The starting design is an antibody Fv, with a heavy chain (HC) and a light chain (LC), set against a largely helical surface of an ArsR family transcriptional regulator from Thermodesulfobacteriota. All structures and effects on binding described here are computed, not measured in a laboratory.

Target: MDKFLKQTKALADGNRLRIIAALLRQPELCVCQITELLGLSTATVSRHISVIQNAGLVTSRKDSRWVYYRLADDFPGRLRQWLEEELMYSREMEKDKLTLKFILSMSVEELCSKRGR

Starting design: VH: QVQLVQSGAEVKKPGASVKVSCKASGYTSPFAAINWMRQAPGQGLEWMGWILVLFGRATYADKFQGRVTFTLDTSISTAYMELSRLRSDDTAVYYCAREEYPRPEDVYWGQGTLVTVSS VL: DVVMTQSPLSLPVTLGQPASISCRSSQSYLSSLFNLVVHWYLQKPGQSPQLLIYLDSDRASGVPDRFSGSGSGTDFTLKISRVEAEDVGVYYCMQNLLDPNTFGQGTKLEIK

This is the structural model for those sequences.
Amino acid sequence: MDKFLKQTKALADGNRLRIIAALLRQPELCVCQITELLGLSTATVSRHISVIQNAGLVTSRKDSRWVYYRLADDFPGRLRQWLEEELMYSREMEKDKLTLKFILSMSVEELCSKRGR
Amino acid sequence: QVQLVQSGAEVKKPGASVKVSCKASGYTSPFAAINWMRQAPGQGLEWMGWILVLFGRATYADKFQGRVTFTLDTSISTAYMELSRLRSDDTAVYYCAREEYPRPEDVYWGQGTLVTVSS
Amino acid sequence: DVVMTQSPLSLPVTLGQPASISCRSSQSYLSSLFNLVVHWYLQKPGQSPQLLIYLDSDRASGVPDRFSGSGSGTDFTLKISRVEAEDVGVYYCMQNLLDPNTFGQGTKLEIK
């Protein structure tokens, strides 16, 4: 009950759903790629990621200079399937597909160095 | 609004090169890509590739790899497409199109440049 | 490459009557989150292409509401509820999600 409630509360936000949708499409994303996708402040994005991470829905790894996020290996399978089905038809998620393609055309070094560390 | 103005029509002989310019005016976003397309007489549109404005990174469609080069001069807001070793089947109208992100509706086309390749 | 196949390629229409243009993509599926979306362009005689519909169904600025678009899976449709003389030109569907960007062959709409 408490773990499920924490997970559903973490998903009850449009921007957090955009982060999850992006990570369903890509195995990993750097925090600056997520920041550029959302168009929000670094502080706001970091807070959203912390909520999702504290709910156990994403994990991180560090690669020398950059932190990468991915969906947790134990992401609930039925919840994942429901999100995949519901997010397929979201207009905002359709716009995010094209923006993410553009972001991924840049290297992490190009994008993240421009924004600073 | 953003407007793109391309260089004028060109007549070239087989084996020559052509360089088409595409100048942006108005308020532009650096979070953008310049696409290049062509349209042979009576034919549809064909994508040749794009160049990312922020870093000048170009991607070419396989068909044109090795013959086409995209460049930017950001000081005059101008993109260039150069096509070498011209053949008669390169006769087409060449278009530039600027896509600005994140809004897919923010797309702007140049007026087109006719390149005629004839002996 | 994703092939976009339009039908019909020639579309003579009587003024005031509806018109419908179909566009089909060659890929039968994407992942559950990567449905292909298409954009529609109109190229009026002697002009460069102009964006008409984006993301299957959204009208670009200044496009009349008699234009509508829809799509599902690999099948996409542009409809004009009442054709007017200014609608003459060649209509293209286009996808730019998967490299390379690809266009349909074009549908020439003309008044008969």

Numbering is sequential along each chain rather than by an antibody scheme. The HC loops gather around target Phe102, Ser105 and Met106, while the LC loops cover target Arg25 and the stretch from Glu84 to Lys101. Each design is compared with the reference, the best design so far, which is initially the starting design.

## Design 1

HC Arg57 forms a salt bridge with target Glu110 and a hydrogen bond to the Ser105 backbone. What does HC p.Arg57Lys do?

Prediction: The mutation is predicted to be neutral, and the reference stays. Lysine makes both interactions, suggesting that either long, positive side chain can serve here.

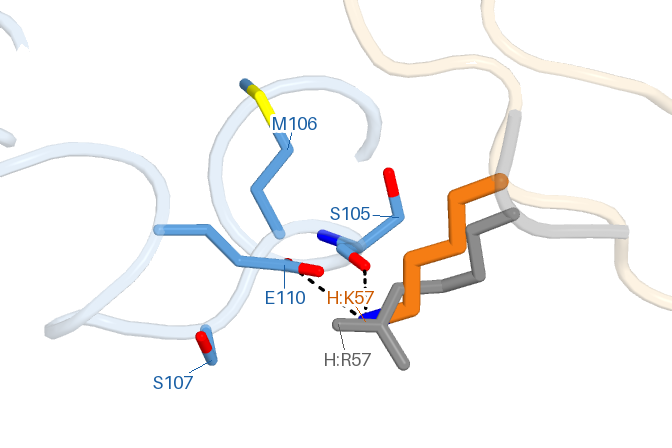
HC p.Arg57Lys beside target Ser105 and Glu110, with the old side chain gray, the new one orange and target residues blue. In every panel, a dashed line is a polar contact in that particular model; the text follows the consensus of the predictions, so the two can differ.

## Design 2

HC Phe31 rests against target Glu36, Phe102 and Met106. How does HC p.Phe31Val fare?

Prediction: It is strongly disfavored by the calculation and is dropped. The complex cannot be modelled reliably, so the new contacts are unknown. Valine may be too short to reach these neighbors.

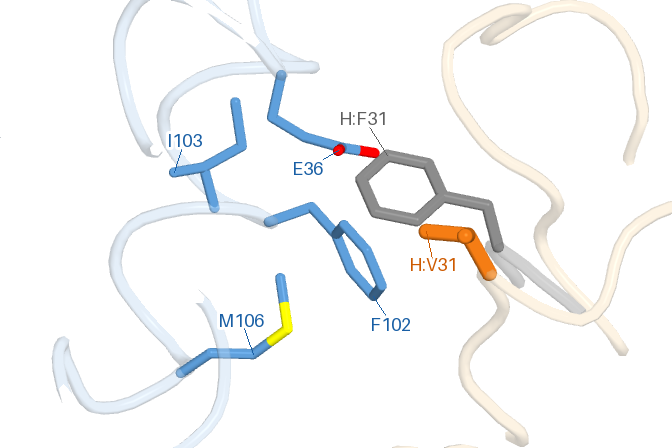
HC p.Phe31Val with target Glu36, Phe102 and Met106.

## Design 3

HC Tyr101 lies against target Phe102. What follows from HC p.Tyr101Met?

Prediction: The change is predicted to be highly damaging, so tyrosine remains. No dependable binding arrangement emerges, leaving the loss of packing between aromatic rings as only a plausible cause.

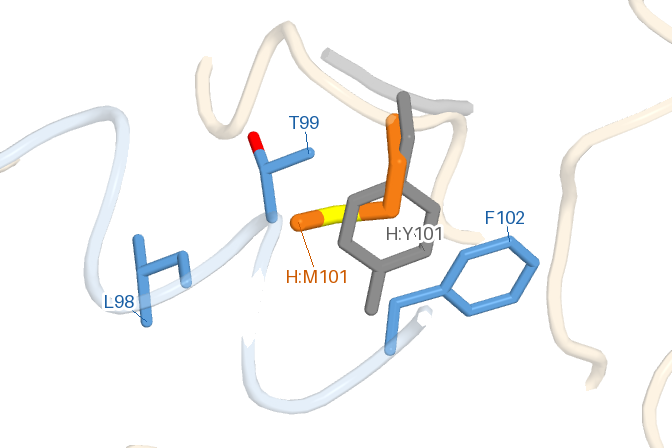
HC p.Tyr101Met with target Leu98, Thr99 and Phe102.

## Design 4

HC Pro102 grazes target Thr99. What is the effect of HC p.Pro102Ser?

Prediction: Serine is computed to be unfavorable and is not kept. The antibody's placement is too uncertain for contacts to explain this. Proline restricts the backbone and may help hold this loop in shape.

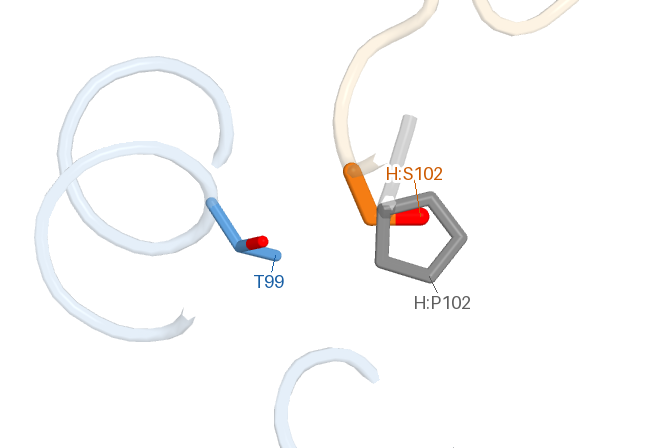
HC p.Pro102Ser with target Thr99.

## Design 5

HC Phe55 touches target Met106, Glu110 and Lys114. How does HC p.Phe55Val compare?

Prediction: This design is favored by the calculation and becomes the reference. Valine still touches target Met106 and Glu110 but leaves Lys114. Elsewhere, HC Glu105 gains a salt bridge with target Lys95, HC Phe31 trades target Met106 for Ile103, and some LC contacts lapse. A more compact side chain may let the interface settle differently.

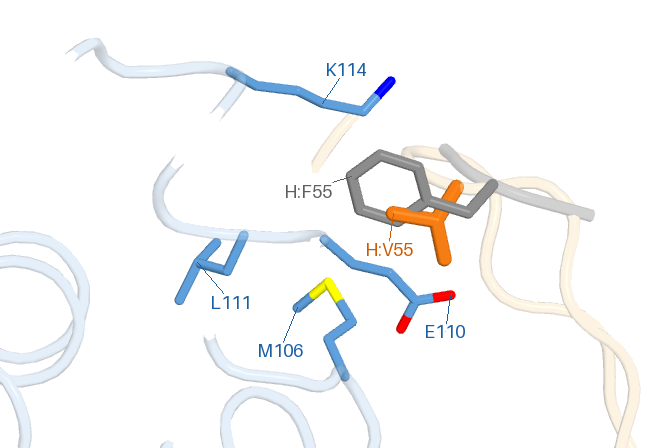
HC p.Phe55Val with target Met106, Glu110 and Lys114.

## Design 6

HC Phe31 now sits against target Glu36, Phe102 and Ile103. What happens with HC p.Phe31Arg?

Prediction: Arginine is predicted to be highly beneficial and joins HC Val55 in the reference. It forms a salt bridge with target Glu36 and a hydrogen bond to that residue's backbone. HC Ala33 and HC Glu99 now meet target Phe102, and HC Leu54 meets target Met106, although some contacts with target Leu98 and Thr99 disappear. Long reach and positive charge probably suit the acidic neighbor.

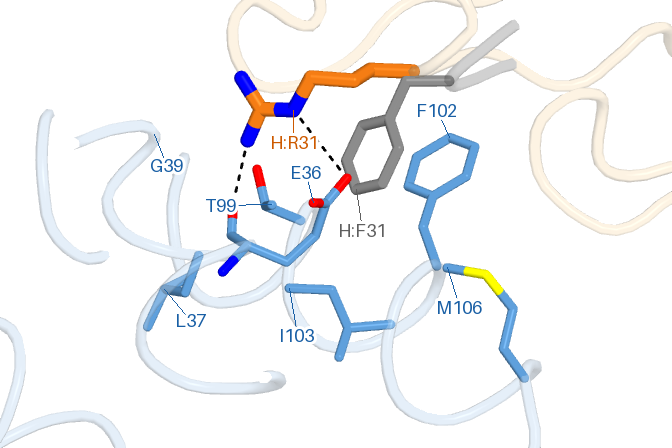
HC p.Phe31Arg with target Glu36, Phe102 and Ile103.

## Design 7

HC Val55 contacts target Met106 and Glu110. What does HC p.Val55Ala bring?

Prediction: The calculation disfavors it, and valine stays. Alanine keeps both neighbors and adds a backbone hydrogen bond with target Lys114, so the contacts alone do not explain the result. Since valine outperforms both phenylalanine and alanine, an intermediate size seems to fit best.

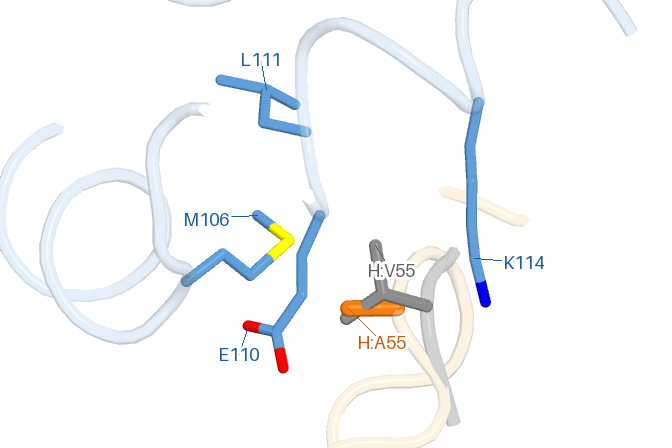
HC p.Val55Ala with target Met106, Glu110 and Lys114.

## Design 8

LC Leu33 nestles among target Leu24, Glu84 and Met88, with a backbone hydrogen bond to Arg25. How does LC p.Leu33Tyr fare?

Prediction: Tyrosine is predicted to be tolerated, with no clear gain, so the reference is unchanged. It preserves these contacts and adds a hydrogen bond to target Glu84, which may merely replace bonds to water.

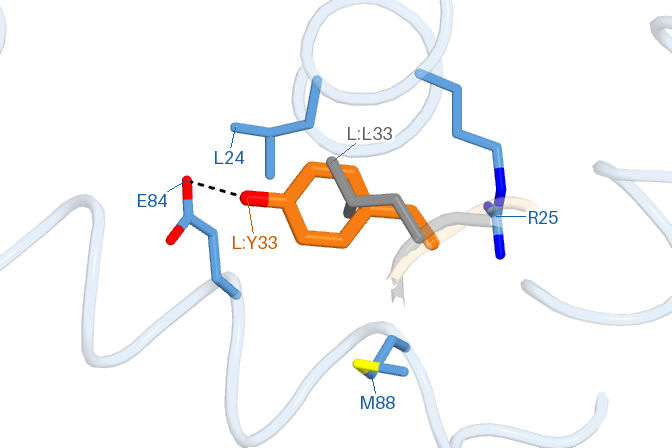
LC p.Leu33Tyr with target Leu24, Arg25, Glu84 and Met88.

## Design 9

HC Leu52 leans on target Phe102 and Ser105. What results from HC p.Leu52Asp?

Prediction: The mutation is predicted to be deleterious and is set aside. Aspartate loses both contacts and touches target Met106 instead. Placing a charge beside this largely nonpolar patch is probably costly.

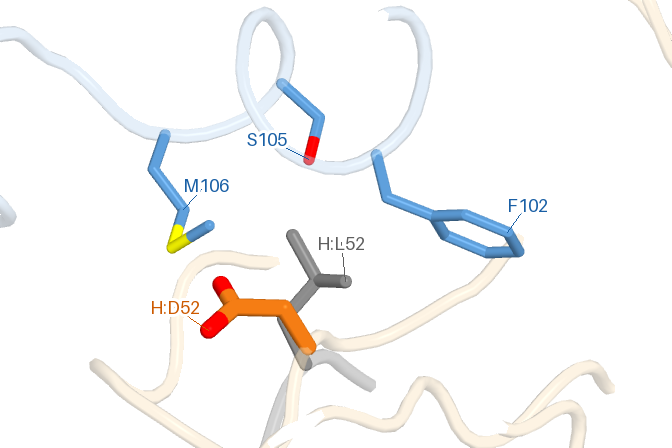
HC p.Leu52Asp with target Phe102, Ser105 and Met106.

## Design 10

In the current reference, HC Tyr101 touches target Glu36, Thr99 and Phe102 and hydrogen-bonds to Glu36. What does HC p.Tyr101Ile do?

Prediction: Isoleucine is computed to be very unfavorable and is not adopted. It retains only target Phe102, while HC Leu54 loses target Met106. A shorter side chain without a hydroxyl apparently cannot span the site as tyrosine does.

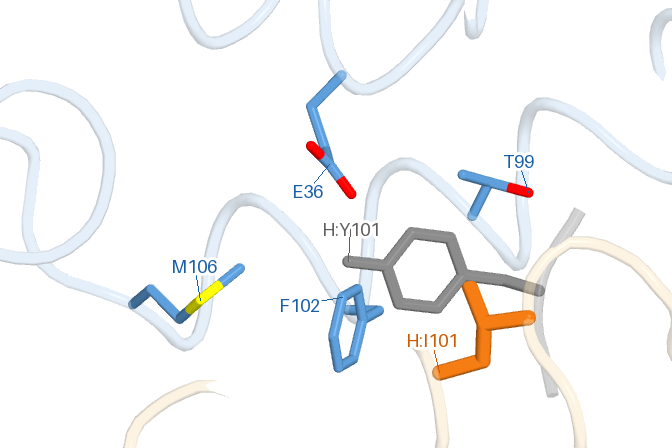
HC p.Tyr101Ile with target Glu36, Thr99 and Phe102.

## Design 11

LC Asn96 makes a backbone hydrogen bond with target Lys101. How does LC p.Asn96Leu compare?

Prediction: Leucine is disfavored by the calculation, so asparagine remains. The backbone bond survives, leaving no obvious local cause. Among other shifts, HC Leu54 loses target Met106 and HC Tyr101 loses its packing against target Glu36, so the effect may be indirect.

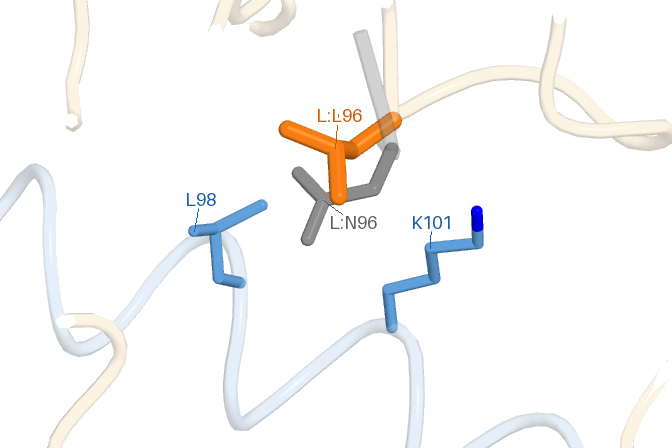
LC p.Asn96Leu with target Leu98 and Lys101.

## Design 12

HC Pro30 has no consistent contact with the target. What follows from HC p.Pro30Asp?

Prediction: Aspartate is predicted to be advantageous and is carried into the reference. It forms a salt bridge with target Arg115, which also comes to rest against HC Leu54. The gain likely comes from extending the interface with a complementary charge.

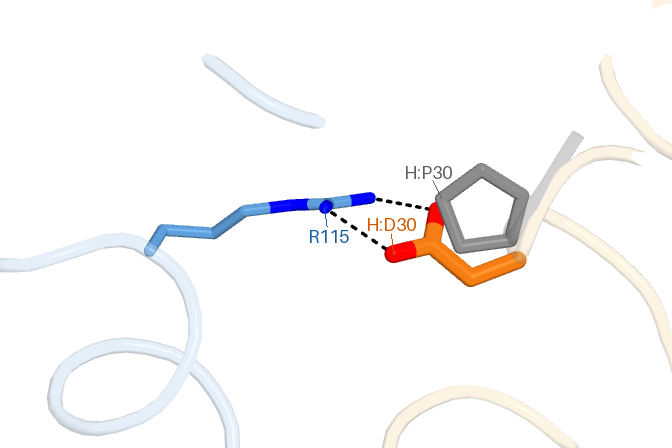
HC p.Pro30Asp with target Arg115.

## Design 13

HC Tyr101 still hydrogen-bonds to target Glu36 and touches Glu36, Thr99 and Phe102. What does HC p.Tyr101Met do in this reference?

Prediction: Methionine is predicted to be damaging, though less severely than in the starting design, and tyrosine is retained. It reaches only target Phe102, which loses its contact with HC Glu99. As with isoleucine, nonpolar contact alone seems unable to replace the ring and hydroxyl.

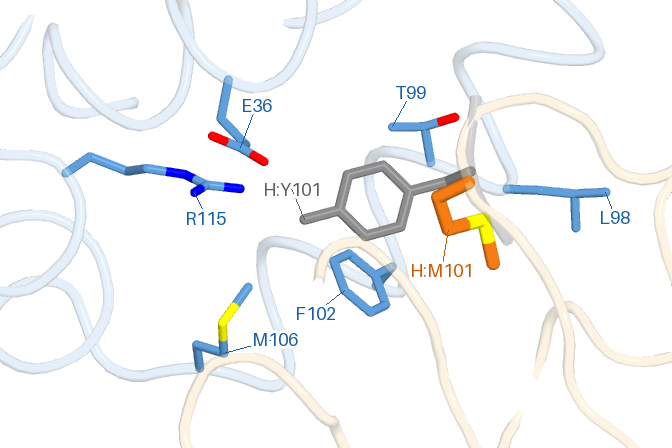
HC p.Tyr101Met with target Glu36, Thr99 and Phe102.

## Design 14

HC Leu54 lies against target Met106, Lys114 and Arg115. What is the effect of HC p.Leu54Tyr?

Prediction: The change is computed to be unfavorable, and the reference stands. Tyrosine exchanges target Met106 for Leu111 and adds a backbone hydrogen bond with Lys114. However, HC Asp30 loses its salt bridge to target Arg115, and HC Arg31 its bond to the target Glu36 backbone. The larger ring may displace these nearby interactions.

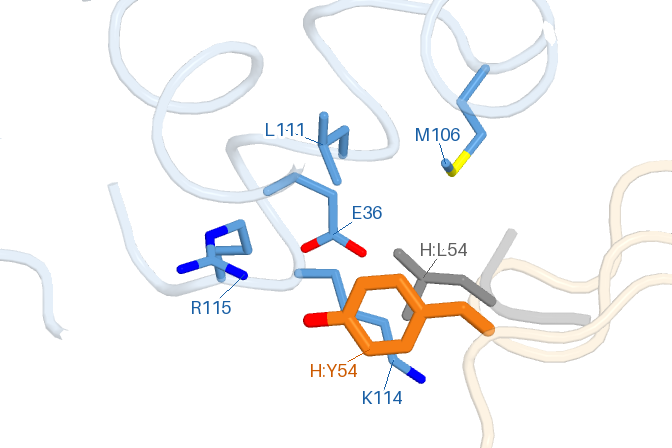
HC p.Leu54Tyr with target Met106, Leu111, Lys114 and Arg115.

## What the predictions favor

The best design overall is Design 12, combining HC p.Pro30Asp, HC p.Phe31Arg and HC p.Phe55Val. It is strongly favored by the calculation over the starting design, and its interface is modelled with confidence.

Final design: VH: QVQLVQSGAEVKKPGASVKVSCKASGYTSDRAAINWMRQAPGQGLEWMGWILVLVGRATYADKFQGRVTFTLDTSISTAYMELSRLRSDDTAVYYCAREEYPRPEDVYWGQGTLVTVSS VL: DVVMTQSPLSLPVTLGQPASISCRSSQSYLSSLFNLVVHWYLQKPGQSPQLLIYLDSDRASGVPDRFSGSGSGTDFTLKISRVEAEDVGVYYCMQNLLDPNTFGQGTKLEIK

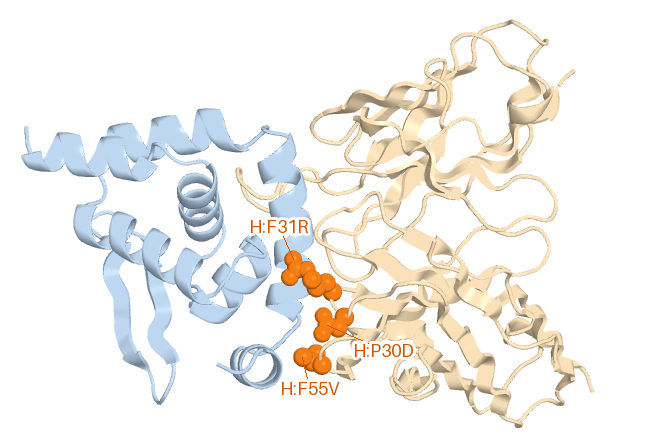
The whole final complex, with the target pale blue, the binder pale orange and side chains that differ from the start as orange spheres.

The predictions favor a binder that covers target Phe102 and Met106 with nonpolar surface and surrounds them with complementary charges. Among the residues tried, the center prefers tyrosine at HC 101, leucine at HC 52 and HC 54, and medium-sized valine at HC 55. Around it, HC 30 favors an acid for target Arg115, HC 31 favors arginine for target Glu36, and HC 57 accepts arginine or lysine for target Glu110. In the model, HC Glu105, LC Asp58 and LC Asp99 also pair with target Lys95, Arg91 and Lys101, respectively, though no mutation tests them.

The predictions argue against aliphatic replacements for HC Tyr101, valine at HC 31, an acid at HC 52, large rings at HC 54 or HC 55, and trimming HC 55 to alanine. They also favor keeping HC Pro102 and LC Asn96, although these side chains make little direct contact with the target.